# Reading a minibinder's interface with a Nudix protein

The target was a bacterial Nudix hydrolase domain-containing protein.

Target sequence: MKKPEDEYRRCASVLLFRRTEKEGVQFLLVRKPRKKDAWQLPQGGAEEGENIEQAARRELWEETNVQTDILGKSAISYMYDFPKSYRRFRPDHICGQCIQFVFAEADPFVQVRVDQKEIEAYAWVLPKQLSRYVKRKEYRKIVEKLVEEGMVLLEKRSYIQ

Starting minibinder: QDLDEVVAYLDEDGDLIVERRGVTFRFFPADDDRPDEVVVVPEGDHLIARVYDADGDLLEEMGKFLPEEARRLQ

Co-folded model of the target and the binder:
Amino acid sequence: MKKPEDEYRRCASVLLFRRTEKEGVQFLLVRKPRKKDAWQLPQGGAEEGENIEQAARRELWEETNVQTDILGKSAISYMYDFPKSYRRFRPDHICGQCIQFVFAEADPFVQVRVDQKEIEAYAWVLPKQLSRYVKRKEYRKIVEKLVEEGMVLLEKRSYIQ
Amino acid sequence: QDLDEVVAYLDEDGDLIVERRGVTFRFFPADDDRPDEVVVVPEGDHLIARVYDADGDLLEEMGKFLPEEARRLQ
């Protein structure tokens, strides 16, 4: 009944927005060094003792050199199993991933820096451009919902001033 | 043949290809976008490409790490 491979890797992912001068809103994607499905939100595994917000801040900084406060956490999560071929290169107790998402906002003039090892490029994109970067339907639909949720949070910040 | 020259063109699929200093960017303008200007600038150890429409609105921005041989020593 109990199996070591029943554990899911806890992952944090960040939907990072910035406002543009003409009231546009962009969000950040990063490109992994692989040929297919390379564009994704910044993300990474939580370390022992970290909560998801701590992991999100650390992974965002490690992948993009951006430091920012977390605006909020989404109730949406994305859980999936690793394929069998991928599992043979991982610890036996990890069978898949569970990704939780947080929202953040960067200064419009923030400078993103990638490390070329894990992240080869970044892009600031408009919501309408998402489908050109993220091709996998299941993940794209989740990111679409997150963008909608995050836009509401950003609107509330504008009213507070 | 100047490595500092910005080269920009549409490929056969309509993707916008932008090159500078041996670094290639591929952008995906929407059918109703009208890219007008491409700006490619070095910022520290990165090369940043920005695509604007005729109204000056930023359509896309992409940044990449500069290869060692592409960096400008000043």
């Amino acid at each position: 009944m109990k199996k070591p491979e029943d554990e899911y890797r806890r992952c944090a992912s960040v939907l990072l927005f910035r406002r543009t001068e003409k009231e546009g809103v962009q969000f950040l994607l990063v490109r992994k060094p692989r040929k297919k499905d390379a564009w994704q939100l910044p993300q990474g595994g939580a370390e022992e003792g970290e909560n998801i917000e701590q992991a999100a801040r650390r992974e965002l900084w490690e992948e993009t050199n951006v430091q920012t406060d977390i605006l909020g956490k989404s109730a949406i999560s994305y859980m999936y199993d690793f394929p069998k071929s991928y599992r043979r290169f991982r610890p036996d107790h990890i069978c898949g991933q569970c990704i939780q998402f947080v929202f953040a906002e960067a200064d419009p003039f923030v400078q993103v820096r990638v490390d070329q090892k894990e992240i080869e490029a970044y892009a600031w994109v408009l919501p309408k451009q998402l489908s050109r970067y993220v091709k996998r339907k299941e993940y794209r639909k989740i990111v679409e919902k997150l963008v909608e949720e995050g836009m509401v949070l950003l609107e509330k910040r504008s009213y507070i001033q | 043949q100047d490595l500092d020259e910005v080269v920009a063109y549409l490929d056969e699929d309509g993707d916008l290809i932008v090159e500078r200093r041996g670094v290639t960017f591929r952008f995906f303008p929407a059918d109703d976008d009208r890219p007008d200007e491409v700006v490619v600038v070095p910022e520290g150890d990165h090369l940043i490409a920005r695509v604007y429409d005729a109204d000056g609105d930023l359509l896309e921005e992409m940044g990449k790490f500069l290869p060692e041989e592409a960096r400008r020593l000043q």

Every structure and effect on binding described here is a computed estimate, and none was measured.

## The binder's pairing strand and its surroundings

The first mutant carried G63V, with the starting design as the reference. The binder's Gly63 sat in a strand that paired with the target, making a backbone-to-backbone hydrogen bond with target Tyr122. The prediction marked G63V as strongly affinity-reducing. No reliable bound structure emerged. Valine can make the same backbone bond, so its side chain probably made close strand pairing harder.

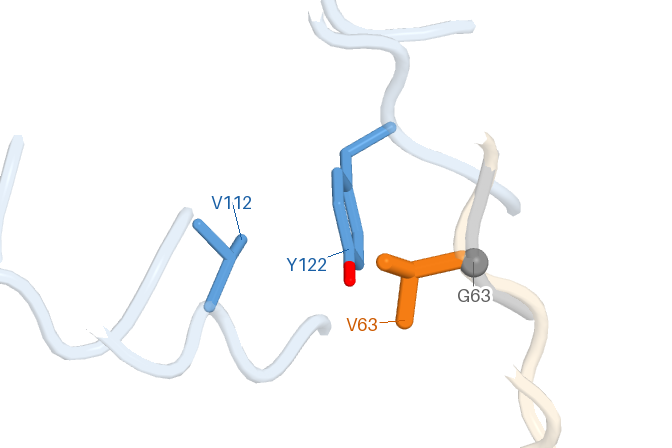
G63V laid onto the reference pose near target Val112 and Tyr122, with the old side chain in gray, the new one in orange and target residues in blue. These views use one predicted model apiece and draw its polar contacts as dashes; some don't hold up in repeat predictions, and the text doesn't count them.

The next mutant combined F27Y, E43Q, I48W and G63F. On other binder strands, Phe27 had grazed target Tyr133, Glu43 had brushed target Gln111 and Arg113, and Ile48 had rested against target Tyr122, the partner of Gly63. Introducing all four gave far looser predicted binding, with no dependable placement on the target. Two large aromatics may have crowded Tyr122, though no single mutation could be blamed.

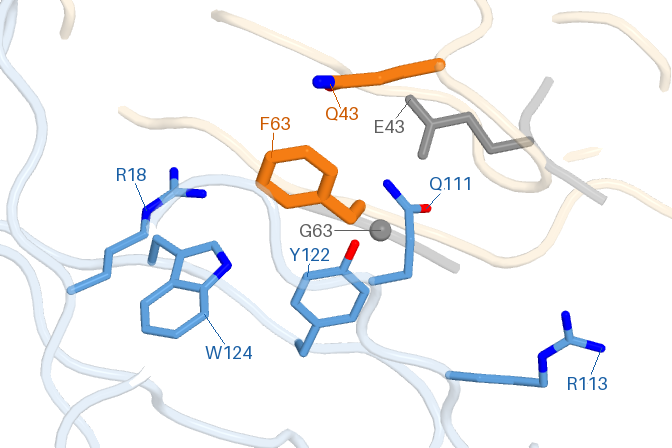
G63F and E43Q, shown with target Arg18, Gln111, Arg113, Tyr122 and Trp124.

E61Q removed a charge from the pairing strand. The binder's Glu61 had formed a salt bridge with target Arg18 and a hydrogen bond with target Tyr122, while lying against target Trp124 and pairing with its backbone. By the model's reckoning, this mutant was a much weaker binder than the reference. Its position on the target was uncertain. Glutamine keeps glutamate's size and can still form hydrogen bonds, which suggested that the negative charge facing Arg18 mattered.

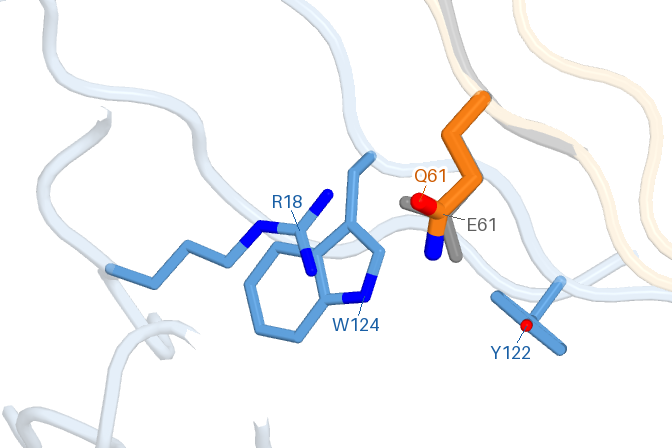
E61Q overlaid on the reference pose beside target Arg18, Tyr122 and Trp124.

Another mutant joined E61F to F27Y, P29S and D57E. Besides Glu61 and the lightly engaged Phe27, it altered two binder loop residues: Pro29, with a backbone hydrogen bond to target Arg132, and Asp57, with a salt bridge to target Lys22. Predicted binding deteriorated sharply, and no convincing complex formed. Losing the charge at position 61 may have been enough, although the other mutations could have contributed.

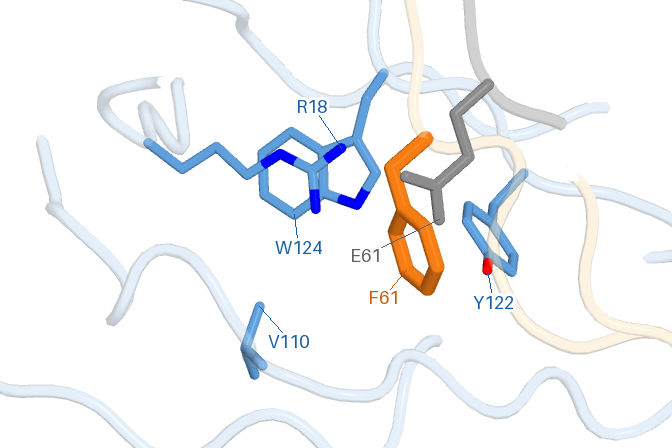
E61F placed on the reference pose among target Arg18, Val110, Tyr122 and Trp124.

E61W alone put tryptophan where the binder's glutamate had met target Arg18, Tyr122 and Trp124. The computed verdict was a large loss of affinity, and the binding mode was left unresolved. An aromatic ring can stack against arginine or other rings, but here it apparently could not replace a compact, charged hydrogen-bond acceptor.

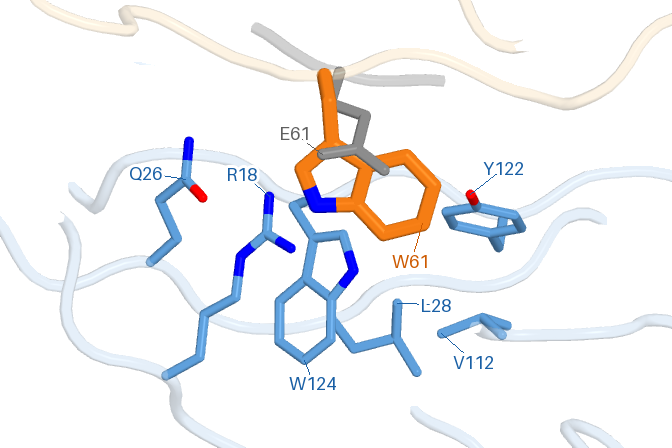
E61W superimposed on the reference pose, with target residues including Arg18, Tyr122 and Trp124.

H46F, D57N, M62L and L66R came together. The binder's His46 had leaned on target Arg113 and Val114 and hydrogen-bonded to the Val114 backbone, while Asp57 had paired with target Lys22. Binder Met62 had nestled against target Trp39, Ala123 and Tyr133, and Leu66, in a binder loop, had no lasting contact. With these changes, modelled binding became far looser, and no trustworthy pose remained. Phenylalanine lacks histidine's hydrogen-bonding atoms and leucine is less adaptable than methionine, but their effects could not be separated.

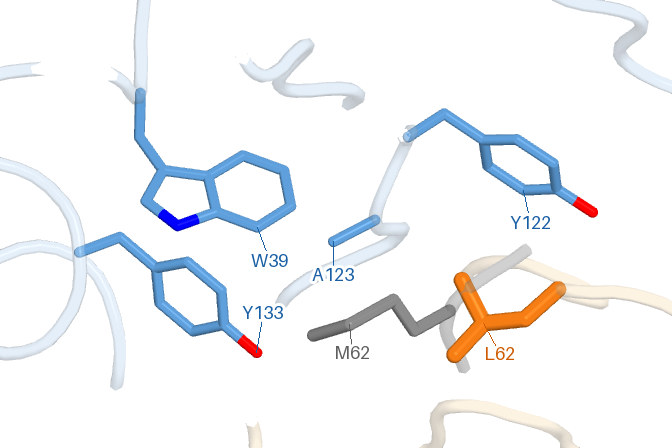
M62L laid onto the reference pose near target Trp39, Tyr122, Ala123 and Tyr133.

## The flanking loops and the strand beside them

D57R reversed the charge on the binder loop residue that had touched target Lys22 and formed a salt bridge with it. The model judged this mutant a much stronger binder than the reference. Arg57 still lay against Lys22, but the salt bridge was gone. The contacts did not explain the gain, since neighbouring positive charges would ordinarily repel. The D57R mutant became the reference.

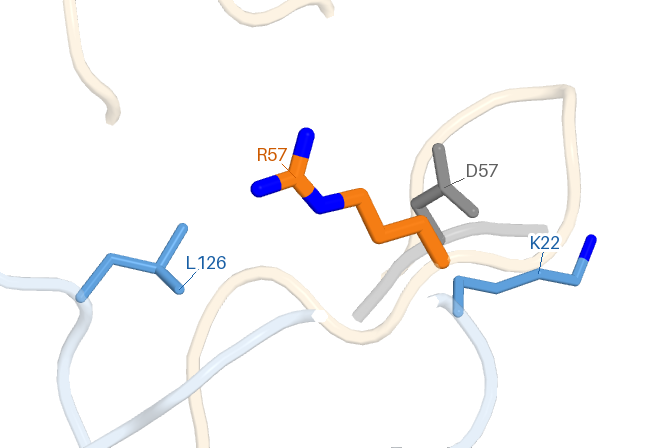
D57R alongside target Lys22 and Leu126.

On that background came H46F, R57N, E60A and G63Q. The binder's His46, Arg57 and Gly63 had engaged target Val114, Lys22 and Tyr122, respectively. Glu60, in the pairing strand, had rested on target Gln129 and hydrogen-bonded to target Tyr133. Computed binding deteriorated greatly.

Phe46 and Ala60 made only glancing contacts, and Asn57 stayed against Lys22. Gln63 kept the backbone pairing, pressed on Tyr122 and added a hydrogen bond to the backbone of target Val112. Elsewhere, binder Asp33 gained a hydrogen bond to target Gln129, but binder Ile48 and Met62 lost their packing against target Tyr122 and Tyr133, respectively. The new bonds seemingly could not offset a poorer overall fit.

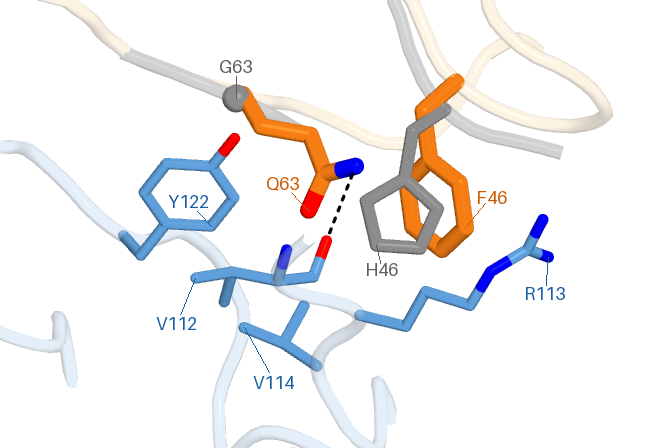
G63Q and H46F with target Val112, Arg113, Val114 and Tyr122.

G63Q was then tested alone, replacing the binder glycine that paired with target Tyr122. It was predicted to be strongly affinity-reducing, and this time the binder could not be placed with confidence. The preceding mutant showed that glutamine could be accommodated in a model, but making room for a side chain here probably came at a cost.

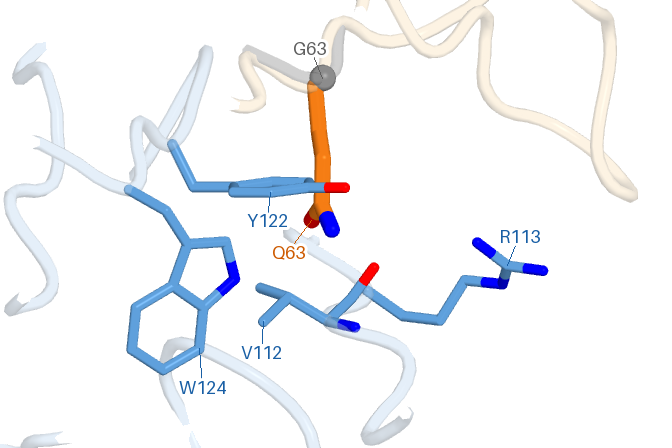
G63Q overlaid on the reference pose near target Val112, Arg113, Tyr122 and Trp124.

P29L changed a binder loop proline that, in the current reference, only skimmed target Gln129 and Arg132. Introducing leucine gave much looser predicted binding. Yet Leu29 made a backbone hydrogen bond to Arg132, and binder Glu60 gained packing against target Tyr133. These contacts offered no explanation for the loss on this background.

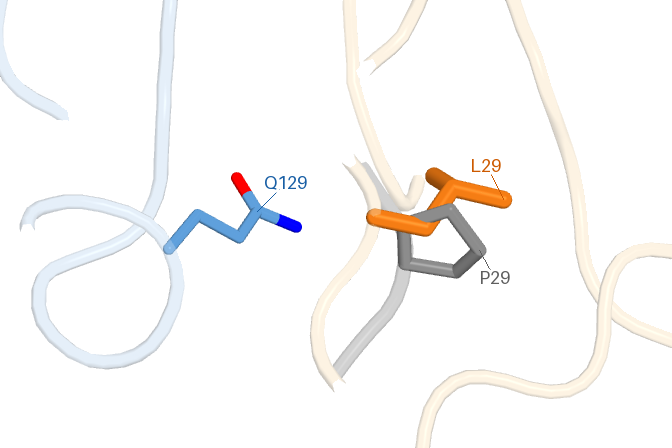
P29L near target Gln129.

G63M put a flexible, nonpolar side chain on the binder glycine opposite target Tyr122. By the model's estimate, this was a far weaker binder than the reference, and it had no well-defined bound position. Branched, polar and flexible replacements had now each fared badly alone, pointing to size as the likely problem.

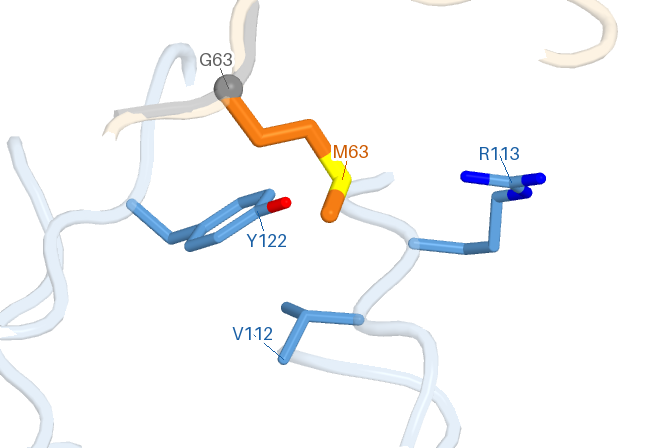
G63M placed on the reference pose beside target Val112, Arg113 and Tyr122.

E60D shortened the binder side chain that had reached target Gln129 and Tyr133, while keeping its charge. Predicted binding fell steeply, leaving no reliable complex to inspect. Aspartate holds its charge close to the backbone and is generally a poor strand former, so it may have unsettled the pairing strand.

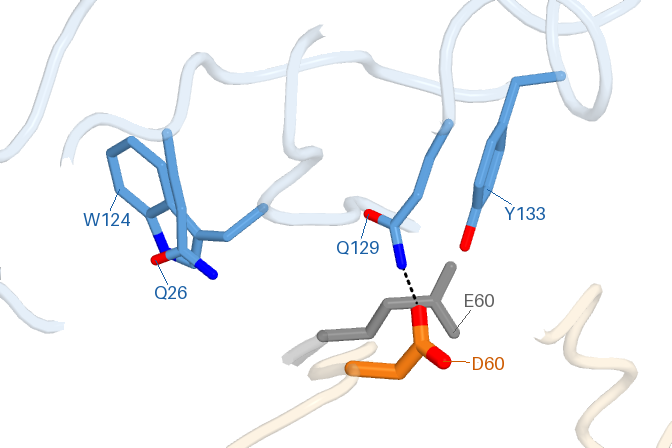
E60D with target Gln26, Trp124, Gln129 and Tyr133.

The next combination was F27V, F28Y, L58H and E61A. The binder's Phe28 had lain against target Arg132 and Tyr133, with its neighbour Phe27 just reaching Tyr133. Binder Leu58 had grazed target Arg18 and Gln26, and Glu61 had held its network with target Arg18, Tyr122 and Trp124. The set was computed to reduce affinity severely and yielded no credible pose. That matched the other replacements of Glu61, but left the individual effects of the accompanying mutations unknown.

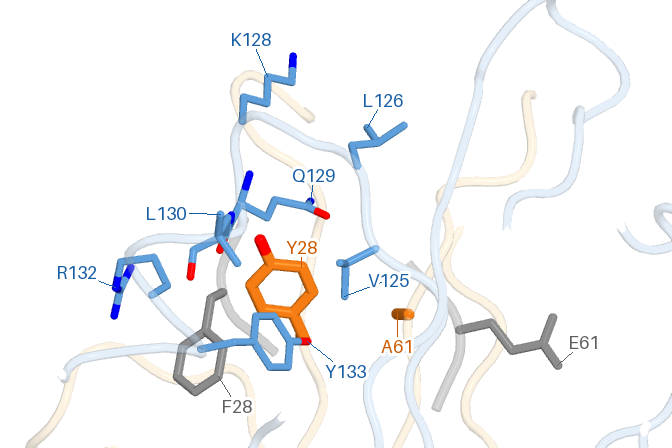
F28Y and E61A laid onto the reference pose, with target residues including Lys128, Gln129, Arg132 and Tyr133.

## Around the target's Val114 loop and Gln129 helix

P29L, D31E, I48L and F65R were introduced together. In the binder's loop, Pro29 had made light contact with target Gln129 and Arg132, and Asp31 had no regular partner. On its strands, Ile48 had packed against target Tyr122 and Phe65 against target Gln116. The result was tighter predicted binding, and all four mutations entered the reference.

Leu29 merely brushed Arg132, Glu31 remained unengaged, Leu48 eased away from Tyr122, and Arg65 kept the contact with Gln116. Hydrogen bonds appeared elsewhere, linking binder Phe28, Asp33 and Glu43 to target Tyr133, Gln129 and Gln111, respectively. A small resettling of the interface may have helped, though no one mutation could take the credit. P29L had fared badly alone, so its effect was either outweighed or altered by its companions.

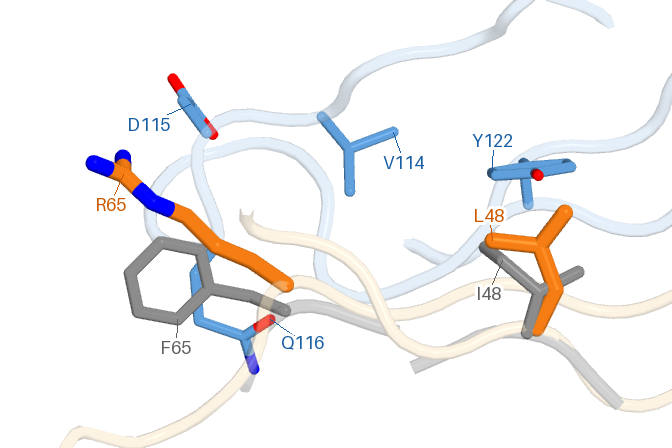
F65R and I48L with target Val114, Asp115, Gln116 and Tyr122.

H46S trimmed the binder histidine that had lain across target Arg113 and Val114 and bonded to the Val114 backbone. The model rated this mutant a much weaker binder than the reference and found no secure placement for it. Serine is polar, but was probably too short to supply either the ring's packing or its hydrogen bond.

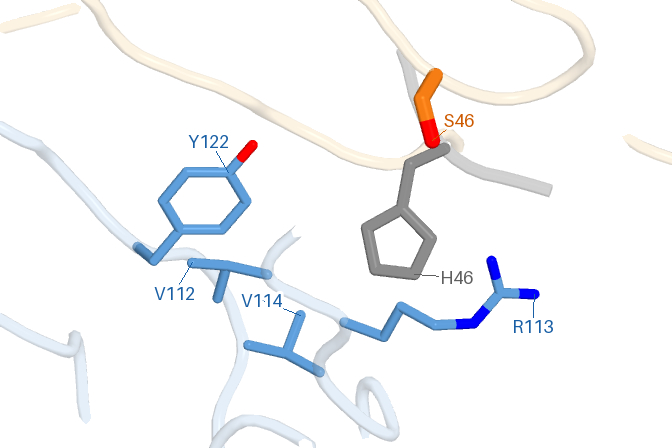
H46S superimposed on the reference pose near target Val112, Arg113, Val114 and Tyr122.

E60A alone cut back the binder's Glu60, which in this reference had both packed against and hydrogen-bonded to target Gln129 and Tyr133. Predicted binding improved, and the mutation was kept. Ala60 made only faint contact with target Gln26, Trp124 and Gln129, while binder Leu58 gained a backbone hydrogen bond to Gln26.

The smaller, neutral residue may have let the neighbouring backbone settle, or avoided the cost of partly burying a charge, which aspartate would still carry. E60A had also appeared in an unfavourable combination, whose result evidently said little about the mutation on its own.

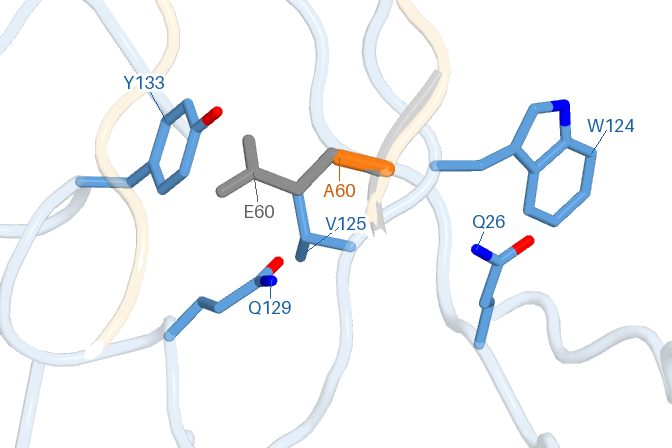
E60A among target Gln26, Trp124, Val125, Gln129 and Tyr133.

## The interface as a whole

The best design in the series carried P29L, D31E, I48L, D57R, E60A and F65R. It was predicted to bind far better than the start, with a confidently modelled interface.

Final sequence: QDLDEVVAYLDEDGDLIVERRGVTFRFFLAEDDRPDEVVVVPEGDHLLARVYDADGRLLAEMGKRLPEEARRLQ

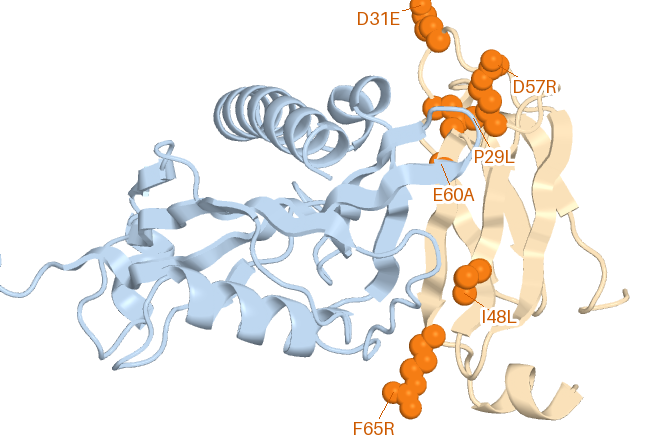
The whole final complex, with the target in pale blue, the binder in pale orange and side chains that differ from the start as orange spheres.

The predictions favoured a binder strand paired with the backbone of target Tyr122 and Trp124. On that strand, they preferred glutamate at position 61, facing target Arg18, and glycine at position 63. Nearby, they favoured histidine at binder position 46, which combined packing with a hydrogen bond to target Val114. Binder Met62 covered target Trp39 and Ala123, and binder Phe28 met target Arg132 and Tyr133, though neither was tested alone. Acidic binder loops supplied salt bridges to target Arg113 and Lys128.

Around that core, the predictions favoured arginine at binder position 57 and, in the final background, alanine at 60, while Leu29, Glu31, Leu48 and Arg65 were supported only as a group. They argued against adding bulk at 63, removing the charge at 61, shrinking His46 to serine, placing aspartate at 60 or introducing Leu29 by itself.